# Substitutions in a minibinder against a Stage 0 sporulation protein A homolog

The binder covers a surface of the Stage 0 sporulation protein A homolog formed by two helices and their neighboring loops. Leucine, isoleucine and phenylalanine make up its nonpolar middle, with polar and charged residues around the edge.

Target sequence: MSCIKVLIVDDVTETRANLKRLLQLEPDIKVIGEAANGEEAIRQAEDLRPDVVLMDINMPVMNGLRASEAITLAYPAISIIILSVQGEPEYLERARLAGARDFLTKPFTIDELVKAIRQAYNPEKKHEKSWTAASDYGFA

Starting minibinder, 65 residues: SPEDDRAIIKAVEEYLKKKGLRFGDPKSMKIISKVLDLLEEGKGSKNKKEIKKEVIKLLKEELNQ

A model of the two together, with the target as the first chain:
């Protein structure tokens, strides 16, 4: 059975646990690891080679962005989705420069998260390769 | 079943959205966590009807407070 292998990176244990439980309801998604910070994220990505990394930017922002850049550089097949607070265009630009495939602004629905994971896993089957989520926010 | 569980979670999320609550709000996360607990308790039994009743009861209690 082919499952999308997901690594969750978030410094809040309860948030990671809820995301894992919700994602495990999907038949094509498997959470294969968790990390509480950027340094753990890099190590877990190297060890586990996930398909998709969910990088919560509520951690120290530079740590998460530096981890995203390091993972993207070393393992370009890994897709990174940034989870971020809305209204921070500086962070959105830095996320793109760090190689993130997509981002979701909080609050988001689990349906939106699952769709983003599936799109990041199968970019060749994406009907729109435009940055639809990014373009919806507009930059000032 | 996982499919039934997904349907219940999706219905709960839609209901919370109609009440002005979204995934990530502290109250929404508390309610969703409690719903997930009920679903996990039901995995060892085949009493899905009772699980649905408990979910409805939970939603009424949390949103009336």
């Amino acid at each position: 059975m082919s499952c999308i292998k997901v690594l969750i990176v978030d410094d809040v244990t309860e948030t990671r646990a809820n995301l894992k439980r919700l994602l495990q309801l999907e038949p094509d998604i498997k959470v294969i690891g968790e990390a509480a910070n950027g340094e753990e994220a890099i190590r877990q990505a190297e060890d586990l080679r996930p398909d998709v990394v969910l990088m919560d930017i509520n951690m120290p922002v530079m740590n998460g962005l530096r981890a995203s850049e390091a993972i993207t550089l070393a393992y370009p097949a890994i897709s990174i989705i940034i989870l971020s607070v809305q209204g921070e265009p500086e962070y959105l630009e830095r996320a793109r420069l760090a190689g993130a495939r997509d981002f979701l602004t909080k609050p988001f629905t689990i349906d939106e998260l699952v769709k983003a994971i599936r799109q990041a896993y199968n970019p060749e089957k994406k009907h729109e390769k435009s940055w639809t989520a990014a373009s919806d926010y507009g930059f000032a | 079943s996982p499919e039934d569980d997904r349907a219940i979670i999706k219905a709960v999320e839609e209901y919370l959205k109609k009440k002005g609550l979204r995934f990530g709000d502290p109250k929404s996360m508390k309610i969703i966590s409690k719903v997930l607990d009920l679903l996990e308790e039901g995995k060892g039994s085949k009493n899905k009807k009772e699980i649905k009743k408990e979910v409805i009861k939970l939603l009424k209690e949390e949103l009336n407070q």

In the starting design, binder helix 1 meets target L22, L25, E26 and T109 to D111. The loop that follows sets binder F23 against target L19, L22 and F108, and helix 2 runs along target N18, R21 and L22.

All structures and binding effects described here come from computation rather than experiment. Each variant is compared with the template, the best design up to that point.

Variant 1. I9V shortens a helix 1 residue lying against target L22 and L25, and R22Q removes the charge from a loop residue resting on target P107. Predicted affinity is essentially unchanged, and the template stays. V9 keeps target L22 but loses L25, while Q22 only grazes P107, suggesting some tolerance for looser packing here.

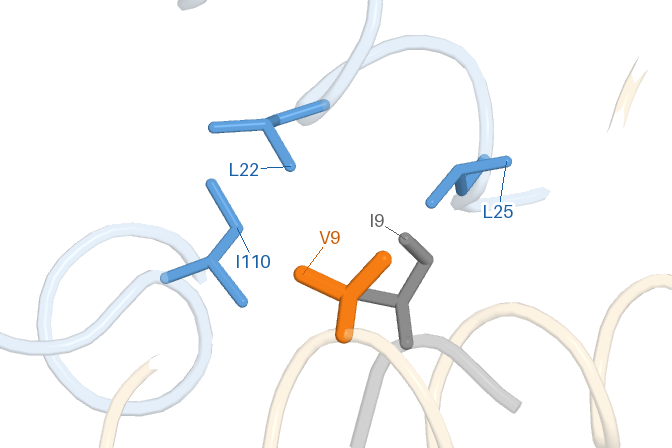
I9V beside target L22, L25 and I110, with the old side chain in gray, the new one in orange and target residues in blue. Here and below, any dashes link polar atoms that lie close in one sampled model; only those that persist from model to model count as bonds in the text.

Variant 2. S33P and L36I both fall in helix 2, where S33 brushes target N18 and R21, and L36 contacts target R21 and L22, with a backbone hydrogen bond to R21. The predicted effect is negative, and the pair is dropped. No reliable binding geometry emerges. Proline may disrupt the helix, or the β-branched isoleucine may fit poorly.

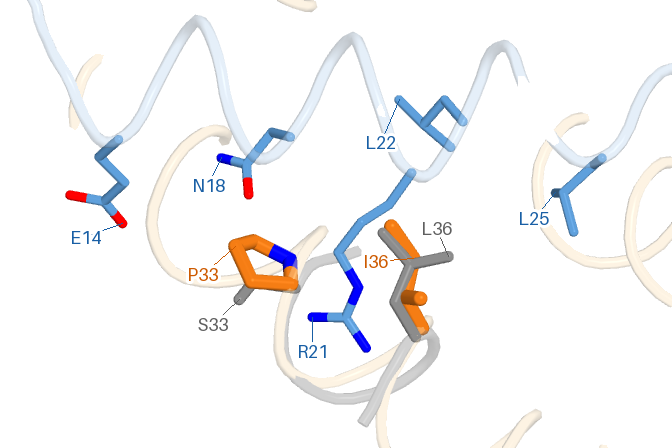
S33P and L36I with target E14, N18, R21, L22 and L25.

Variant 3. R22M exchanges the loop arginine on target P107 for methionine. The predicted effect is neutral, so arginine stays. M22 also rests on P107, which suggests that this contact depends more on a flexible aliphatic chain than on charge.

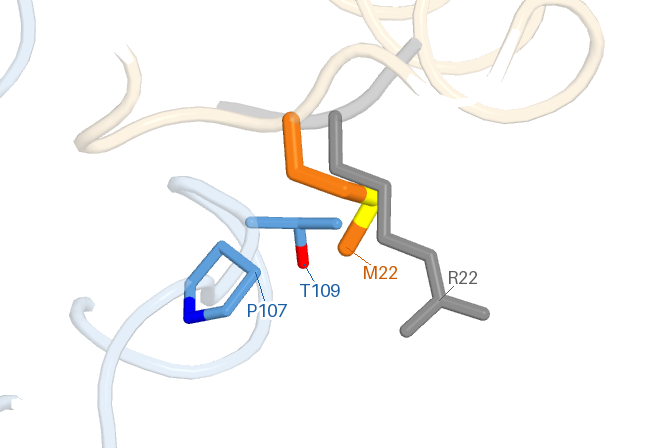
R22M near target P107 and T109.

Variant 4. E13Y and F23Y introduce two tyrosines. E13, in helix 1, lies against target T109 and I110 and hydrogen-bonds to the I110 backbone, while loop residue F23 contacts target L19, L22 and F108. Predicted affinity is lower, and neither is kept. The binder cannot be placed with confidence. Losing the glutamate's hydrogen bond or pushing a hydroxyl into the nonpolar patch could each be responsible.

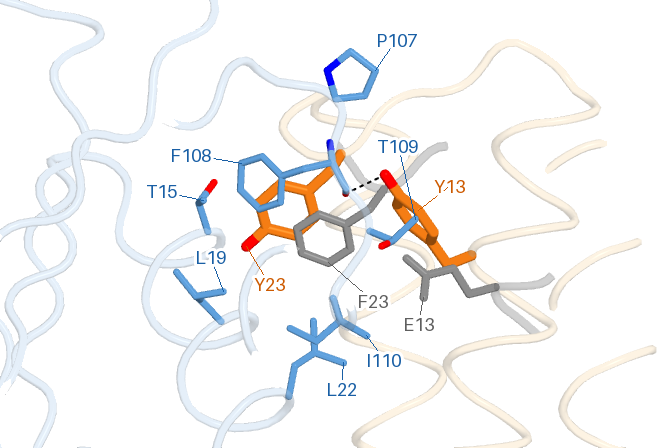
E13Y and F23Y with target L19, L22, F108, T109 and I110.

Variant 5. E13F replaces the same glutamate at target T109 and I110, and S33W enlarges the helix 2 serine that skims target N18 and R21. The predicted effect is strongly negative, and both are discarded. The binding geometry is uncertain, but phenylalanine cannot reproduce the glutamate's hydrogen bond, and tryptophan may crowd the target helix.

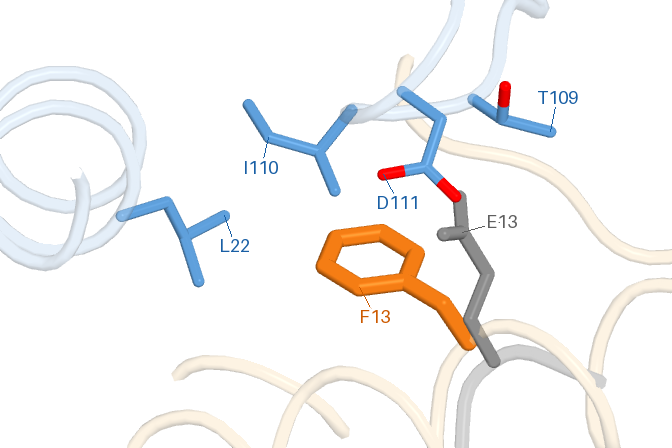
E13F with target L22, T109, I110 and D111.

Variant 6. P2R changes the start of helix 1, which barely reaches target L25, and I32F changes a helix 2 residue lying on target L22. Predicted affinity is higher, and this variant becomes the template. R2 lightly brushes target Q24 through P27, F32 stays on L22, and binder F23 gains contact with target I110. Fuller nonpolar packing may explain the gain, though neither substitution can be credited alone.

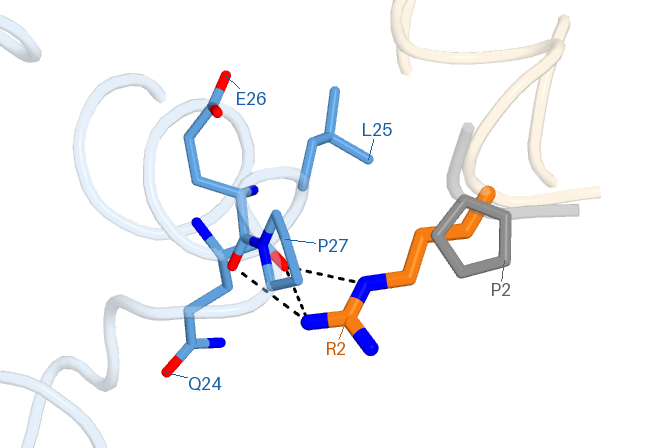
P2R beside target Q24, L25, E26 and P27.

Variant 7. R2K puts lysine in place of the arginine skimming target Q24 through P27. Predicted affinity hardly moves, and R2 remains. K2 hydrogen-bonds to the backbone of target Q24, but at the edge of the interface such a bond probably just replaces one to water.

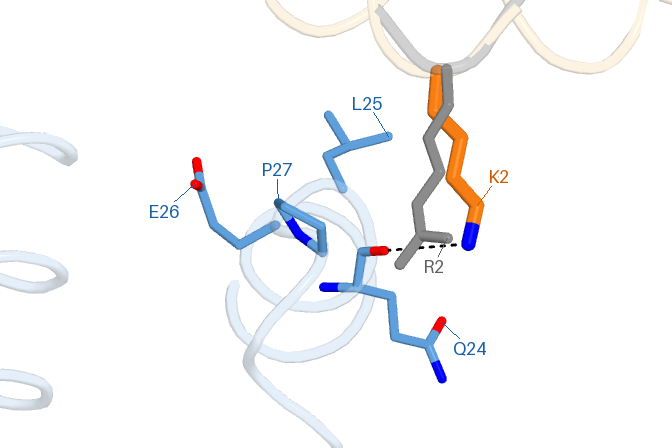
R2K beside target Q24, L25, E26 and P27.

Variant 8. R22K conserves the charge of the loop residue on target P107. The predicted effect is neutral, leaving the template as it is. K22 makes the same contact, presumably through its similar hydrocarbon stem.

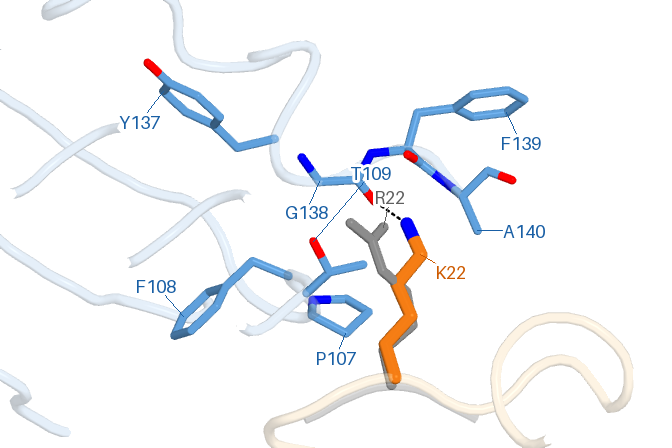
R22K near target P107, F108, T109 and Y137 to A140.

Variant 9. R22M again replaces the arginine on target P107, now in the template carrying R2 and F32. Predicted affinity is about the same, and the substitution is not adopted. M22 holds P107, so charge again appears dispensable. Binder F32 loses contact with target L22 at no evident net cost.

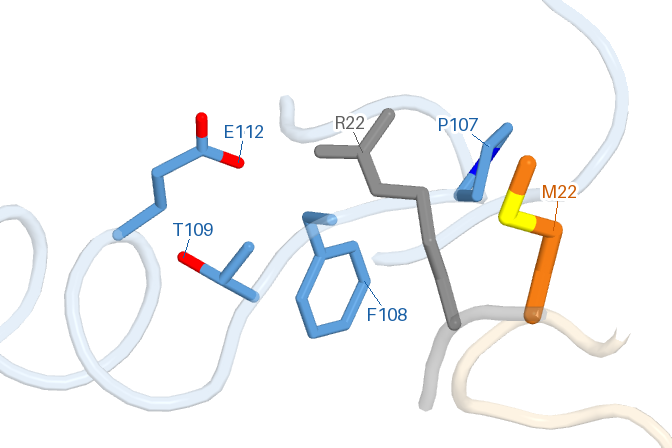
R22M with target P107, F108, T109 and E112.

Variant 10. D5G removes a helix 1 side chain touching target L25, and D37K reverses the charge of a helix 2 residue salt-bridged to target R21. The predicted effect is negative, so both aspartates stay. G5 and K37 scarcely reach those partners, binder F32 loses target L22, and binder L36 loses its backbone hydrogen bond to R21. The broken salt bridge and glycine's tendency to loosen helices are both plausible causes.

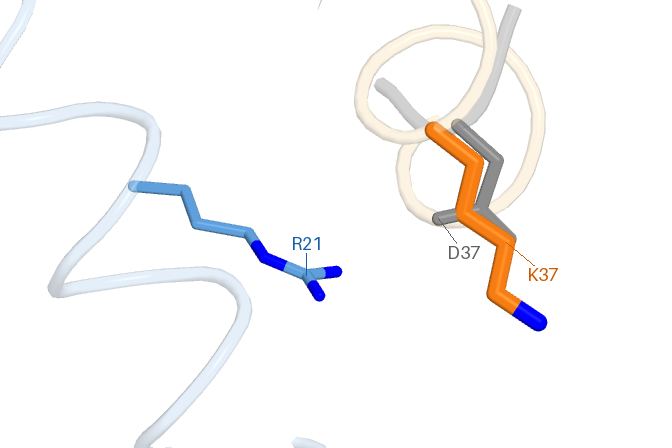
D37K with target R21.

Variant 11. E13I alone replaces the glutamate that contacts target T109, hydrogen-bonds to the I110 backbone and sits near the like-charged D111. Predicted affinity is far lower, and E13 is retained. No dependable pose is found. Together with variants 4 and 5, this suggests that the carboxylate's bond to the target backbone outweighs any repulsion from D111, and that nonpolar bulk cannot replace it.

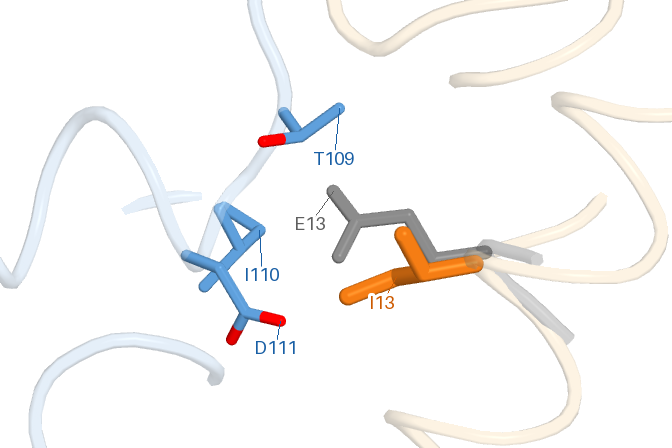
E13I with target T109, I110 and D111.

Variant 12. R6Y replaces a helix 1 arginine that lies across target L25 and E26 and hydrogen-bonds to the L25 backbone. A large negative effect is predicted, and the template stands. The new contacts cannot be assigned reliably. Tyrosine probably lacks the flexible reach and positive charge that suit a backbone carbonyl beside an acidic residue.

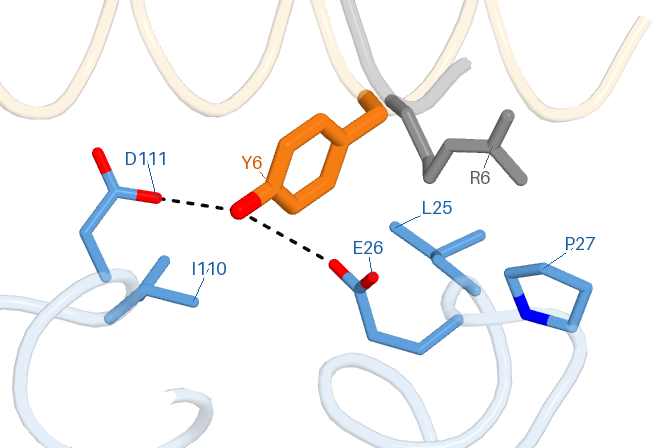
R6Y with target L25, E26, P27, I110 and D111.

Variant 13. K10R alters a helix 1 residue in faint contact with target D111. M29E alters a helix 2 residue that rests on target T15 and N18, with a backbone hydrogen bond to N18. The predicted effect is strongly positive, and both enter the template. E29 hydrogen-bonds to target T15, while R10 has no persistent partner. Elsewhere, binder E13 adds a hydrogen bond to the target D111 backbone, and binder R22 and F23 reach target T109 and T15, respectively. The binder seems better seated overall, although the two contributions are not separated.

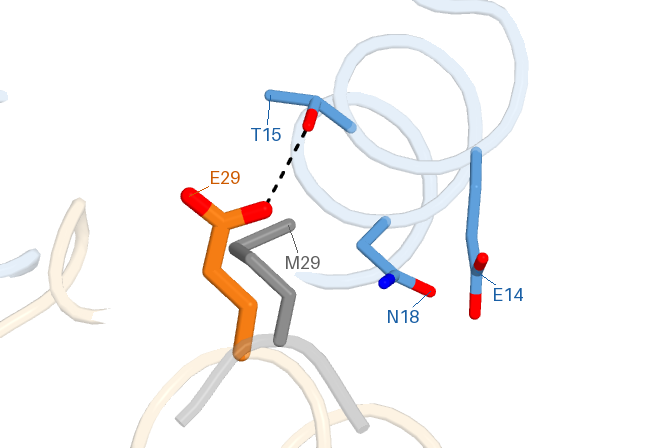
M29E beside target E14, T15 and N18.

Variant 14. L36F enlarges the helix 2 leucine on target R21 and L22. Predicted affinity stays level, and leucine is kept. F36 preserves those contacts and the backbone hydrogen bond to R21, and also reaches target L25. Gains elsewhere, including a hydrogen bond from binder S33 to target E14, may be offset by losses, including binder I9 on target L22 and the bond from binder E13 to target D111.

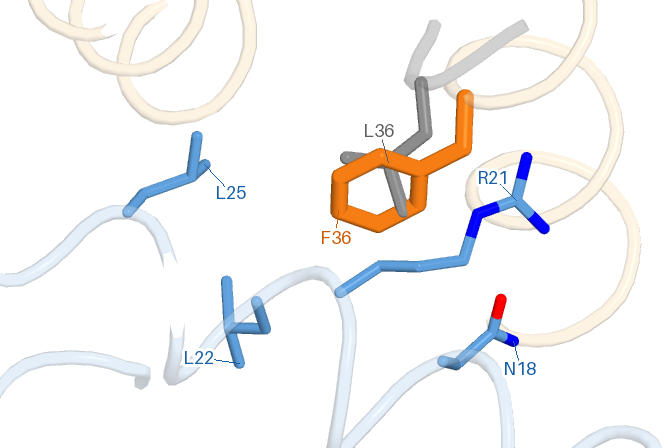
L36F with target N18, R21, L22 and L25.

Variant 15. R6I and I9Q both change helix 1, where R6 touches target L25 and forms a salt bridge with E26, and I9 covers target L22 and L25. Predicted affinity is much lower, and the pair is rejected. I6 makes no lasting contact, and Q9 retains only L25. The binder shifts: its E13 leaves target T109 and I110 for L25, and its K17 pairs with target E26. Losing the arginine's salt bridge, placing a polar group on the leucines, or both, may pull the helix out of register.

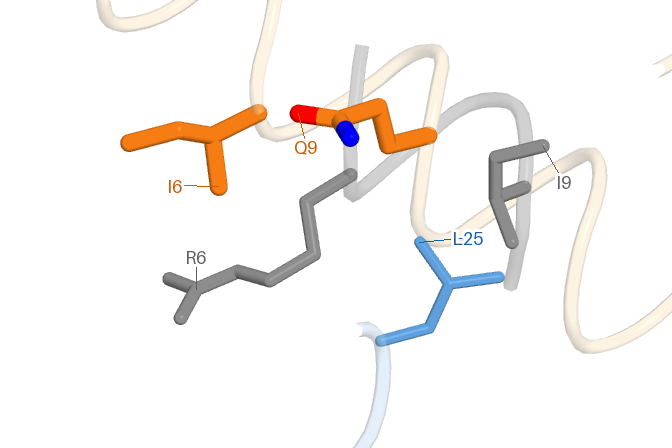
R6I and I9Q near target L25, with the old binder overlaid on the new pose.

Variant 16. R22Y replaces the loop arginine, which now spans target P107, F108 and T109. The predicted effect is negative, and R22 stays. Y22 lies on target V85, K106 and P107 instead. Binder I9 loses target L25, binder F23 loses target N18, and binder E13 loses its bond to D111, despite new contacts at binder R2 and E29. The rigid ring apparently follows this target loop less well than a flexible chain.

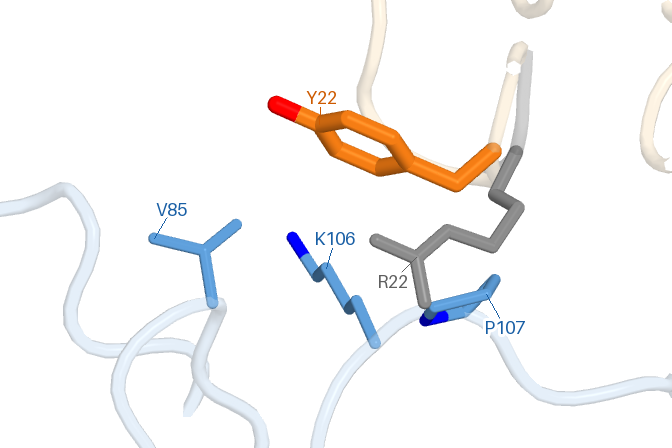
R22Y with target V85, K106 and P107, with the old binder overlaid on the new pose.

Variant 17. D25M replaces a binder loop aspartate lying against target P107. Predicted affinity is higher, and M25 joins the template. It touches the same proline, so the contacts alone do not explain the gain. A nonpolar side chain may suit the proline ring better than a carboxylate, which is costly to shield from water.

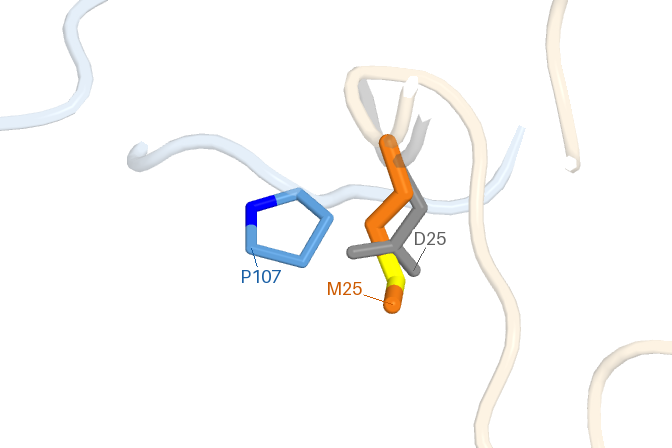
D25M beside target P107.

Variant 18. R22M changes the arginine on target P107, F108 and T109, and V35S changes a helix 2 valine with no stable target contact. The predicted effect is large and negative, and neither is adopted. M22 keeps the arginine's partners and S35 stays off the target, so the interface offers no clear explanation. Because R22M is neutral on earlier templates, V35S is the likelier cause, perhaps by weakening the binder's own fold.

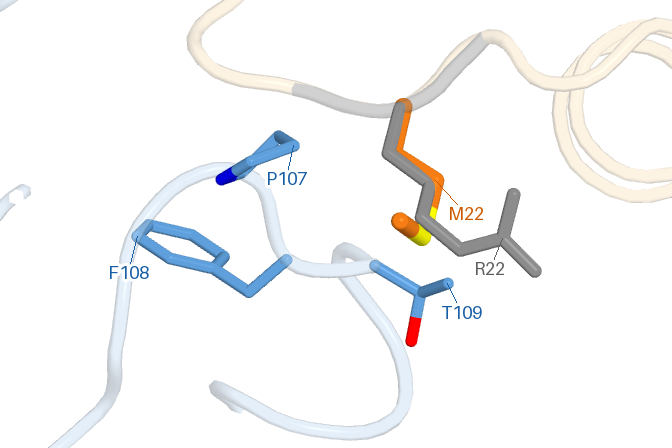
R22M with target P107, F108 and T109.

The best design overall is variant 17, which carries P2R, K10R, D25M, M29E and I32F. Its predicted affinity is far higher than that of the starting design, and its interface is modelled with confidence.

Final sequence: SREDDRAIIRAVEEYLKKKGLRFGMPKSEKIFSKVLDLLEEGKGSKNKKEIKKEVIKLLKEELNQ

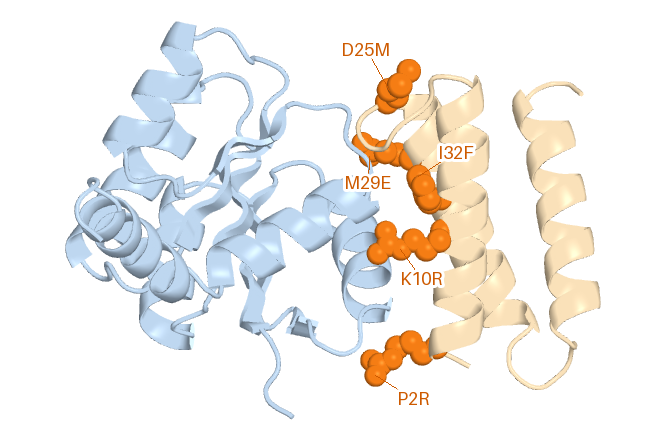
The final complex, with the target in pale blue, the binder in pale orange and side chains that differ from the start as orange spheres.

Against this target, the predictions favor a nonpolar center held in place by polar contacts around it. In the best design, binder F23 lies among target L19, L22, F108 and I110 and shares a backbone hydrogen bond with F108, while binder I9, F32 and L36 cover target L22. The clearest preferences are for glutamate at binder position 13, bonded to the backbone of target I110 and D111, and arginine at position 6, paired with target E26. Over target P107, methionine is favored over aspartate at binder position 25, and position 22 accepts a long, flexible chain with or without charge.

Around the rim, binder R2 hydrogen-bonds to target Q24, binder E29 hydrogen-bonds to target T15, binder R10 pairs with target E26 and D111, and binder D37 and E40 pair with target R21, although the individual worth of these contacts is unresolved. The predictions disfavor hydrophobic or aromatic replacements for binder E13 and tyrosine at positions 6 and 22. On the weaker evidence of paired substitutions, they also argue against proline or glycine within the helices, a positive charge facing target R21, and added polarity at binder positions 9, 23 and 35.